Student: What stands out at this site?

Tutor: A phenylalanine on a loop of the target, a transcriptional regulator from Alphaproteobacteria, with several side chains of an 86-residue minibinder gathered around it. Every structure and binding outcome here is computed, not measured.

Student: The target sequence, possibly one domain of the protein, is: MPTNPEYVDWIVDQLSDFADVTTKRLFGGHAVLKDNLNFGLIFDDELYLKADEQNLQRFKSADSQQFTYQKADKTIYVSFWTVPETVIEDIDEFALWAHDAYDAALRAKKPKKKSKSK

The starting binder is: HLSEDELFDYVHYAIEQGQKSDDFPEKMSELVKEVAKISLKVLFLAFFLFLIYASADEADEFLANPENRKLLAKARAYAGYKGDDQ

Folding the sequences together gives this model.
């Protein structure tokens, strides 16, 4: 197994104040979902959360790393960033990061329309 | 012909924009059909990114199409063939 199942269980438990999240296997990792929407990734016993311009600053301040896909001479950056273990260990702070990551995932699904109707 | 580097950039951009569309599964079906003619490496990237960005409902709709399941099987076989740590 590429990811330790105990790590996945720990992340789900630590998110319990935010939501009853689910996980789905990916190639070599797991997606973390709320209401069928992926807002987190687990690869190599590391959690990444969805970020956009609204919540990115906390990741940069924590010296978090952006998730990347590597090929021979090119790196492709995906809009998910590592979460410090100190944040994960604090259930209340983790819930705030998770809430904002879920909101970033919601924003990513919405087209930017001038009408604002939904 | 797009170079492989250009195809990587296109696929990444197309999926990031496609996730905003009501027709993401249809856009993805068109994308993987063309990519599969060019590069299995890029096809794997396309499925990897799609599964990251798609909702569960969008993934289900996409995989209801047997042609997409066939292409996914090709991408999985490529990834297993090229796997570094098994």
């Amino acid at each position: 197994m590429p990811t330790n199942p105990e790590y996945v269980d720990w992340i789900v438990d630590q998110l319990s104040d935010f939501a009853d999240v689910t996980t789905k296997r990916l190639f070599g990792g797991h997606a973390v979902l709320k209401d069928n929407l992926n807002f987190g990734l687990i690869f190599d016993d590391e959690l990444y959360l969805k970020a956009d311009e609204q919540n990115l600053q906390r990741f940069k301040s924590a010296d978090s790393q952006q998730f990347t896909y590597q090929k021979a001479d090119k790196t492709i950056y995906v809009s998910f960033w590592t979460v410090p273990e100190t944040v994960i260990e604090d259930i209340d702070e983790f819930a705030l990061w998770a809430h904002d990551a879920y909101d970033a995932a919601l924003r990513a699904k919405k087209p930017k329309k001038k009408s604002k109707s939904k | 012909h797009l170079s492989e580097d250009e195809l990587f950039d296109y696929v990444h951009y197309a999926i990031e924009q496609g996730q905003k569309s009501d027709d993401f599964p249809e856009k993805m079906s068109e994308l993987v059909k063309e990519v599969a003619k060019i590069s299995l490496k890029v096809l794997f990237l396309a499925f990897f990114l799609f599964l990251i960005y798609a909702s569960a409902d969008e993934a289900d709709e996409f995989l209801a199409n047997p042609e997409n399941r066939k292409l996914l099987a090709k991408a999985r076989a490529y990834a297993g063939y090229k796997g570094d740590d098994q």

How do they meet?

Tutor: That phenylalanine is the target's Phe27. The binder's third helix lies against it and the target's Phe43, Phe67, Tyr69 and Phe80. The first helix reaches the target's Lys71, Lys74 and Ile76, and the fourth meets its Asn36 and Lys109. Each variant edits the best design so far and is compared with it.

Student: The binder's Glu16, in the first helix, has no steady contact, while Glu58, in the fourth, forms a salt bridge with the target's Lys109. Would predicted binding be better or worse after Glu16Asp + Glu58Gln?

Tutor: Much worse, apparently. Gln58 hydrogen-bonds to Lys109 but lacks the charge, Asp16 still makes no steady contact, and the binder's Lys20 loses its hydrogen bond to the backbone of the target's Ala108. The missing salt bridge may matter, though aspartate also suits helices less well than glutamate.

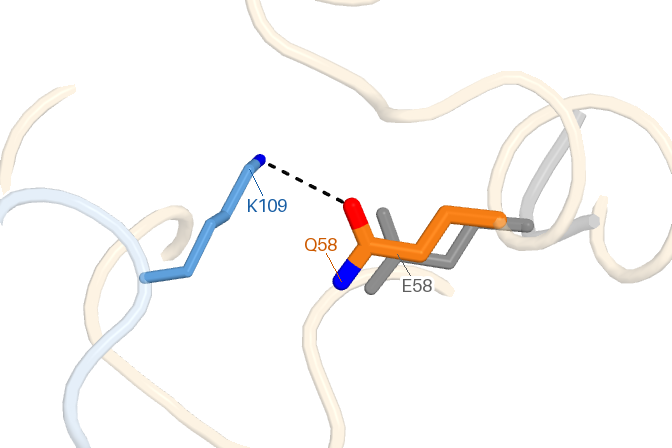
Glu58Gln beside the target's Lys109, with the old side chain gray, the new one orange and target residues blue. In every panel, a dashed line is a polar contact in that particular model; only those that persist from model to model count as bonds in the text.

Student: Glu4, early in the binder's first helix, only grazes the target's Lys71. What would you anticipate from Glu4Ala?

Tutor: Essentially no predicted change. Ala4 has no steady contact, so that glancing touch probably contributes little. The starting design stays.

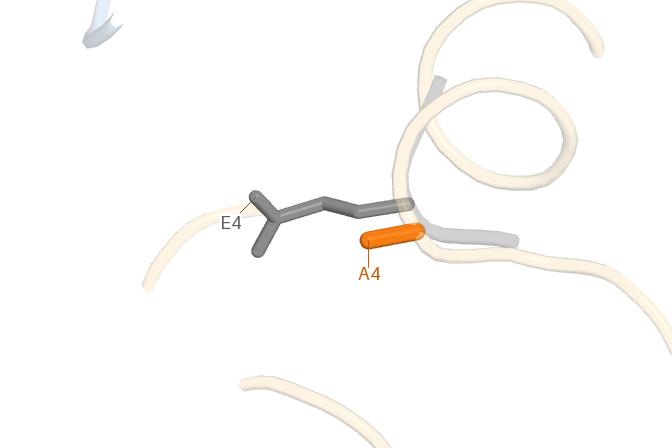
Glu4Ala, with no target residue near enough to draw.

Student: The binder's Glu58 pairs with the target's Lys109, and Leu72, in the fifth helix, rests against the target's Phe27. Would Glu58Met + Leu72Tyr strengthen the modelled grip?

Tutor: No, it weakens it. Tyr72 still meets Phe27, but Met58 hardly reaches Lys109, and the binder's Tyr53 loses a backbone hydrogen bond with that lysine. Removing the acid is again a plausible cause, though the tyrosine could share the blame.

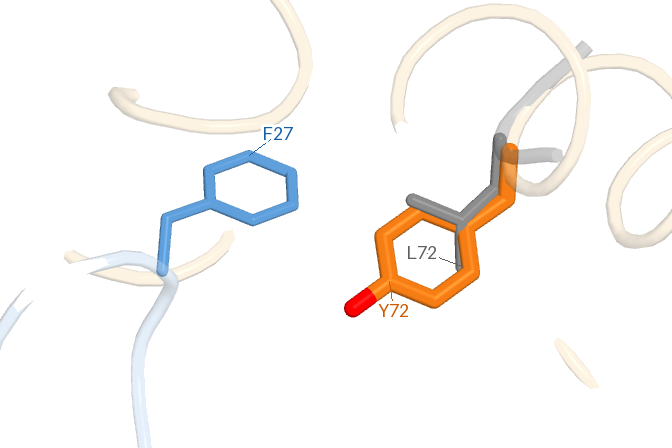
Leu72Tyr next to the target's Phe27.

Student: Arg76, in the binder's fifth helix, also lies against the target's Phe27. Is Arg76Tyr predicted to be better, worse or a tie?

Tutor: A tie. Tyr76 keeps that contact, and the binder's Leu51 picks up the target's Leu26. Both arginine and tyrosine can lie against an aromatic ring, which may make them interchangeable here. Arg76 stays.

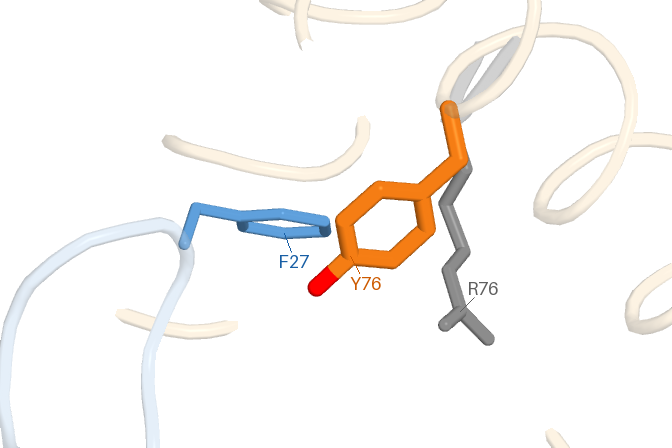
Arg76Tyr alongside the target's Phe27.

Student: Gln19, in the binder's first helix, brushes the target's Ala108 and Lys109. Leu45, in the third, sits on the target's Tyr69. Would modelled binding be better or worse after Gln19Glu + Leu45Phe?

Tutor: Better. Glu19 forms a salt bridge with the target's Lys50, settles against Ala108 and Lys109, and makes a backbone hydrogen bond with the latter. Phe45 spans the target's Tyr69 and Ile76. Although the binder's Lys20 loses its bond to Ala108, the added charge pair and broader nonpolar contact could each help. Both edits go forward in the best design so far.

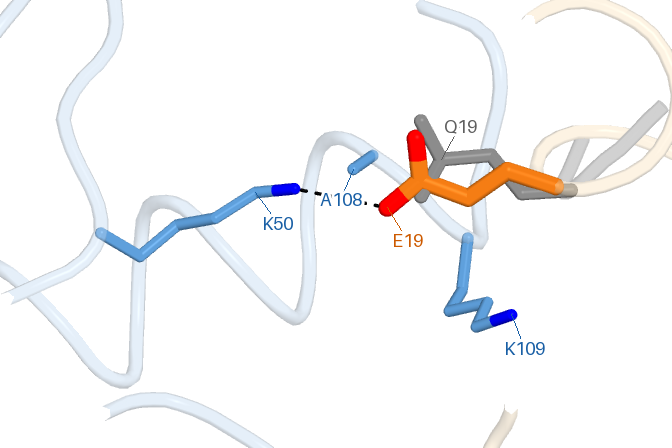
Gln19Glu among the target's Lys50, Ala108 and Lys109.

Student: Ala54, in a binder loop, skims the target's Asn38 and Lys109, and Glu58 bridges to that same lysine. What do you expect from Ala54Trp + Glu58Asp?

Tutor: A large predicted decline. The variant has no reliable placement on the target, so its contacts can't be read. Tryptophan might crowd the loop, or the shorter acid might fall short of Lys109.

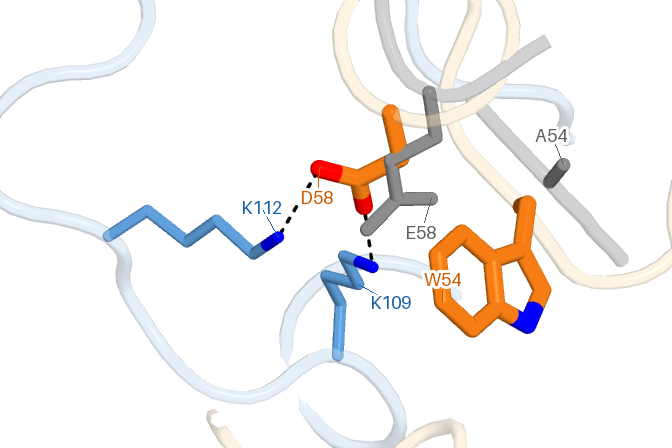
Glu58Asp and Ala54Trp with the target's Lys109 and Lys112.

Student: Phe47, in the binder's third helix, presses on the target's Phe27, while Ala54 just touches its Asn38 and Lys109. Would Phe47Ile + Ala54Gln tighten the predicted hold?

Tutor: No, it loosens it greatly. Ile47 still meets Phe27, and Gln54 adds no real contact. The binder's Leu51 gains the target's Leu26, but its Glu19 and Lys41 stop resting on the target's Lys109 and Lys71, respectively. Either the lost ring or the added bulk at 54 could be responsible.

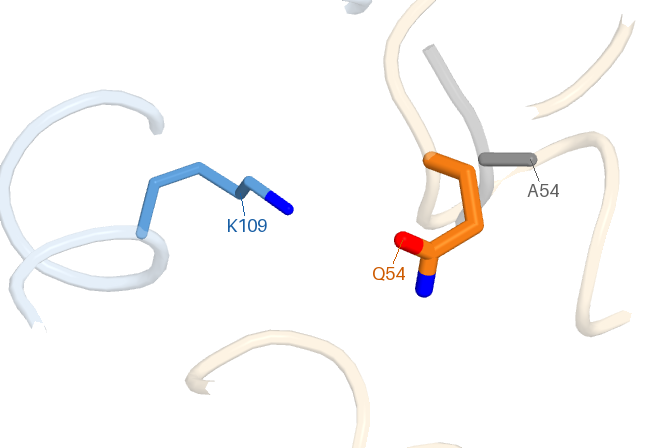
Ala54Gln near the target's Lys109.

Student: Lys41, in the binder's third helix, leans on the target's Lys71. Asp57, in the fourth, touches and hydrogen-bonds to the target's Asn36. Is the forecast for Lys41Tyr + Asp57Thr better, worse or a tie?

Tutor: Far worse, and the model cannot dock the variant with confidence. A bulky ring at 41 or a disturbed bond to Asn36 might be the cause, but that is conjecture.

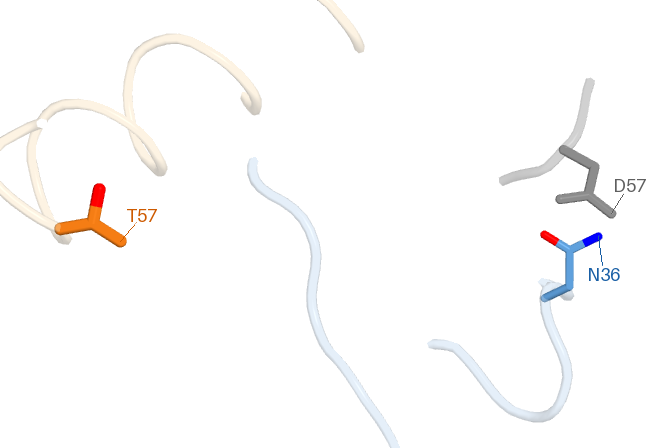
Asp57Thr beside the target's Asn36, with the variant laid onto the earlier design's pose.

Student: So the binder's Lys41 still lies against the target's Lys71. Would computed binding be better or worse after Lys41Asp?

Tutor: Better. Asp41 keeps the contact and adds a salt bridge with Lys71. Two neighboring positive charges become an attracting pair, which probably explains the gain. Asp41 joins the best design so far.

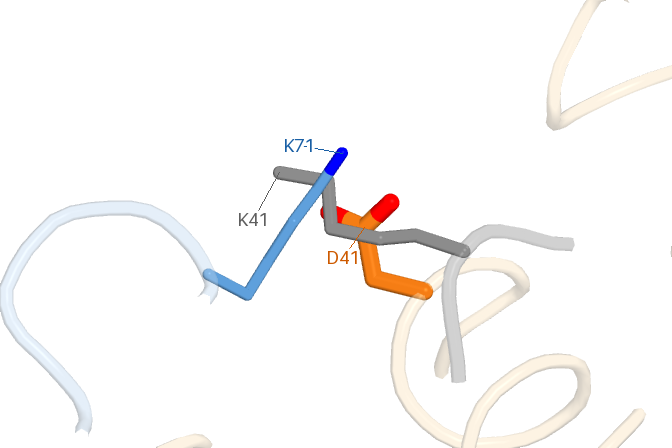
Lys41Asp next to the target's Lys71.

Student: Phe44 and Leu51, in the binder's third helix, both nestle against the target's Phe27. What would you anticipate from Phe44Gln + Leu51Lys?

Tutor: A steep decline in predicted binding. Gln44 scarcely reaches Phe27, and Lys51 lies against the target's Leu26 instead. Together the polar replacements seem to strip nonpolar cover from the ring.

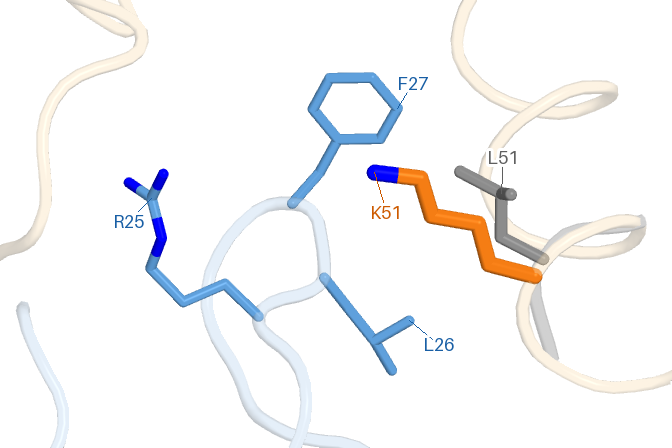
Leu51Lys with the target's Arg25, Leu26 and Phe27.

Student: The binder's Glu19 pairs with the target's Lys50 and contacts its Ala108 and Lys109. Leu49, in the third helix, grazes the target's Val78. Would Glu19Arg + Leu49Val strengthen the modelled grip?

Tutor: No, it weakens it sharply. Arg19 keeps the backbone bond with Lys109 but puts positive charge beside Lys50, and Val49 has no steady contact. The binder's Tyr53 loses its bond with Lys109, while its Tyr81 gains the target's Phe27. Repulsion is the likeliest explanation, though the valine is not tested alone.

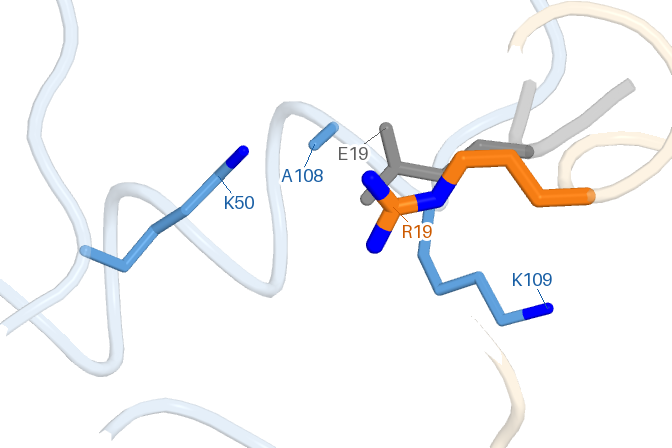
Glu19Arg among the target's Lys50, Ala108 and Lys109.

Student: Ser21, in a binder loop, has no lasting contact with the target. Does Ser21Leu come out better, worse or tied in the prediction?

Tutor: Tied. The binder's Tyr81 again reaches the target's Phe27, but Leu21 itself finds no partner, so its nonpolar surface presumably goes unused. Ser21 stays.

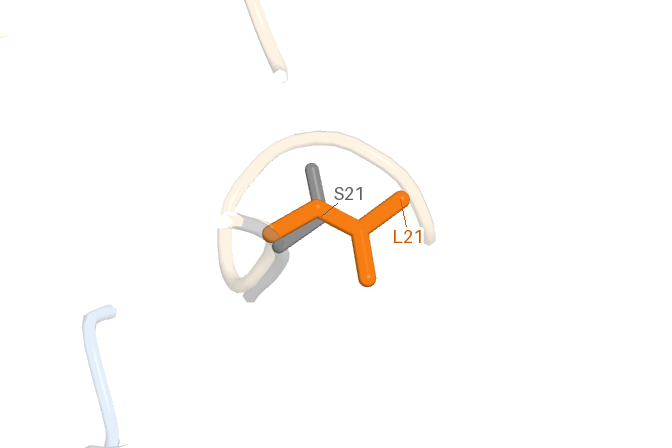
Ser21Leu, with no target residue close enough to show.

Student: The binder's Ala54 still lightly touches the target's Asn38 and Lys109. Would predicted binding be better or worse after Ala54Tyr?

Tutor: Much worse, apparently. Tyr54 touches them no more firmly, and the binder's Glu19 and Tyr53 both lose their backbone hydrogen bonds with Lys109, though its Tyr81 gains the target's Phe27. This single edit suggests that bulk here disturbs the fit around Lys109, which also agrees with the tryptophan and glutamine variants.

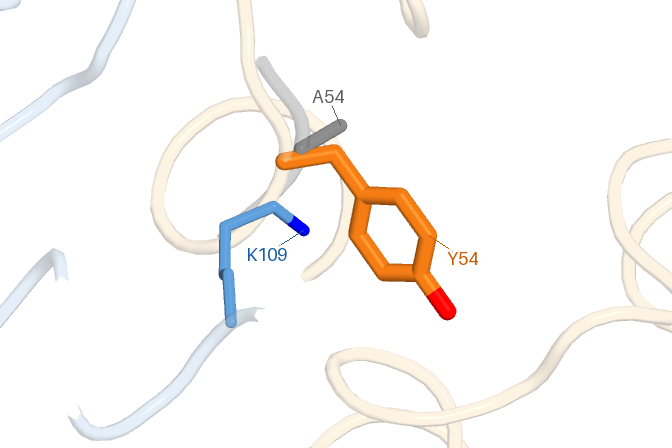
Ala54Tyr near the target's Lys109.

Student: Lys20, in the binder's first helix, now just brushes the target's Ala108 and Lys110. Asp84, in the binder's tail, has no steady contact. What do you expect from Lys20Ile + Asp84His?

Tutor: A predicted decline. Ile20 sits against Ala108 and His84 stays unengaged, while the binder's Glu19 no longer rests on the target's Lys109. That slip may contribute, but the contacts offer no clear explanation.

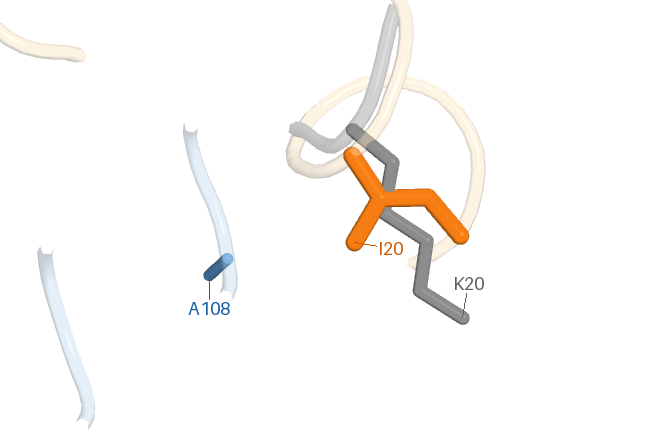
Lys20Ile beside the target's Ala108.

Student: The binder's Ser21 is unengaged, and its Phe45 covers the target's Tyr69 and Ile76. Would Ser21Asp + Phe45Ile firm up the computed grip?

Tutor: No, it weakens it. Asp21 only skims the target's Lys112, and Ile45 keeps Tyr69 but loses Ile76. The binder's Phe8 also leaves the target's Lys71, while new contacts form elsewhere with the target's Phe27, Ile76 and Tyr77. Like the original leucine, isoleucine seems too small to span both partners, though Asp21 may matter too.

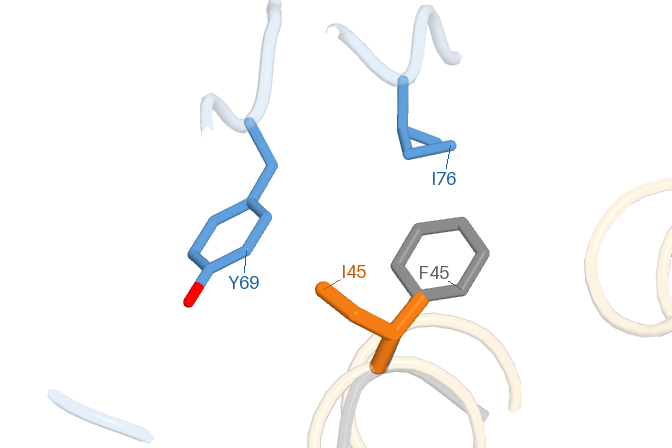
Phe45Ile with the target's Tyr69 and Ile76.

Student: Ala56, in the binder's fourth helix, touches the target's Asn36 and bonds to it backbone to backbone. Nearby Ala59 has no steady contact. Is Ala56Leu + Ala59Gln predicted to be better, worse or a tie?

Tutor: Better. Leu56 keeps that backbone bond and extends to the target's Lys24 and Leu33, while Gln59 hydrogen-bonds to Lys24. The binder's Phe47 leaves the target's Phe27, but its Tyr81 arrives there and its Leu51 gains the target's Leu26. The longer side chains probably use surface the alanines couldn't reach, and either could account for the gain. Both enter the best design so far.

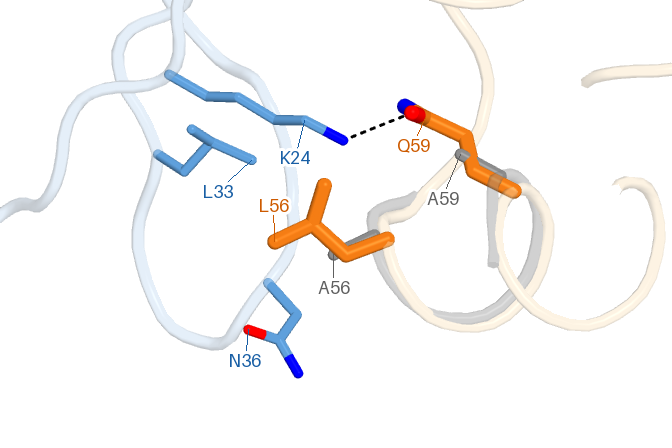
Ala56Leu and Ala59Gln with the target's Lys24, Leu33 and Asn36.

Student: Asp9, in the binder's first helix, forms a salt bridge with the target's Lys74. Would modelled binding be better or worse after Asp9Pro?

Tutor: Far worse. Pro9 hardly touches Lys74, the binder's Asp5 loses that lysine too, and its Glu19 drops the backbone bond with the target's Lys109. Proline removes the charge and lacks the backbone hydrogen a helix needs, so the lost bridge and a distorted helix may both count.

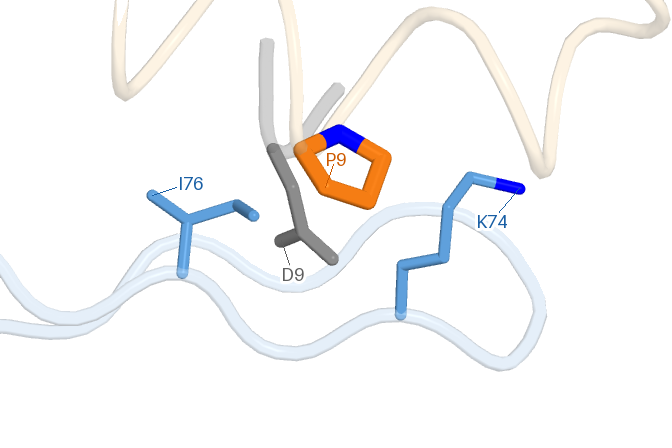
Asp9Pro near the target's Lys74 and Ile76.

Student: Asp5, in the binder's first helix, lies against the target's Lys74, close to the like charge of its Asp73. The binder's Asp41 bridges to the target's Lys71. What would you anticipate from Asp5Glu + Asp41Tyr?

Tutor: A large predicted decline, with no trustworthy arrangement of the complex. Tyrosine cannot form the salt bridge and also features in an earlier variant that fares badly, so it is a suspect. Neither variant isolates it, however, and Glu5 keeps a negative charge that could repel Asp73.

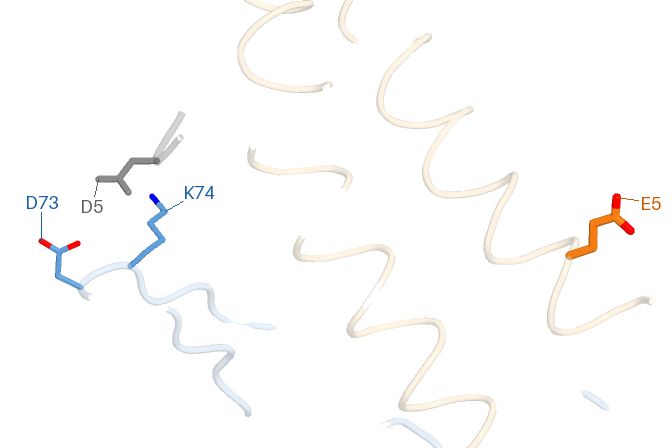
Asp5Glu with the target's Asp73 and Lys74, the variant laid onto the earlier design's pose.

Student: Which design is best overall?

Tutor: The one carrying Gln19Glu + Lys41Asp + Leu45Phe + Ala56Leu + Ala59Gln. Its interface is modelled with confidence, and it is predicted to bind far better than the start.

Its sequence is: HLSEDELFDYVHYAIEQGEKSDDFPEKMSELVKEVAKISLDVLFFAFFLFLIYASLDEQDEFLANPENRKLLAKARAYAGYKGDDQ

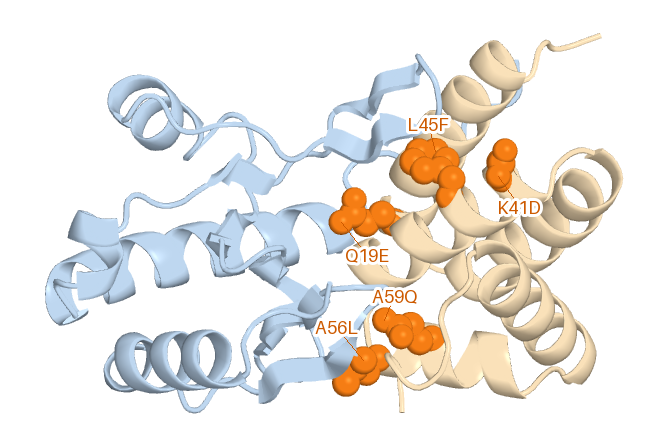
The final complex, with the target pale blue, the binder pale orange and side chains that differ from the start as orange spheres.

Student: What does this target want from a binder?

Tutor: The predictions favor a nonpolar center edged with acids. The binder's Phe44, Phe48 and Leu51 cover the target's Phe27, and its Ile52 and Tyr53 meet the target's Phe80. A ring at binder position 45 spans the target's Tyr69 and Ile76, with the binder's Phe8 and His12 also on Ile76. Acids at binder positions 9, 19, 41 and 58 pair with the target's Lys74, Lys50, Lys71 and Lys109, respectively. Leucine at 56 together with glutamine at 59 extends the interface to the target's Lys24 and Leu33.

The predictions disfavor positive charge facing those lysines, polar replacements at 44 and 51 together, proline at 9 and bulk at 54, where a small alanine appears to preserve the backbone bonds with the target's Lys109.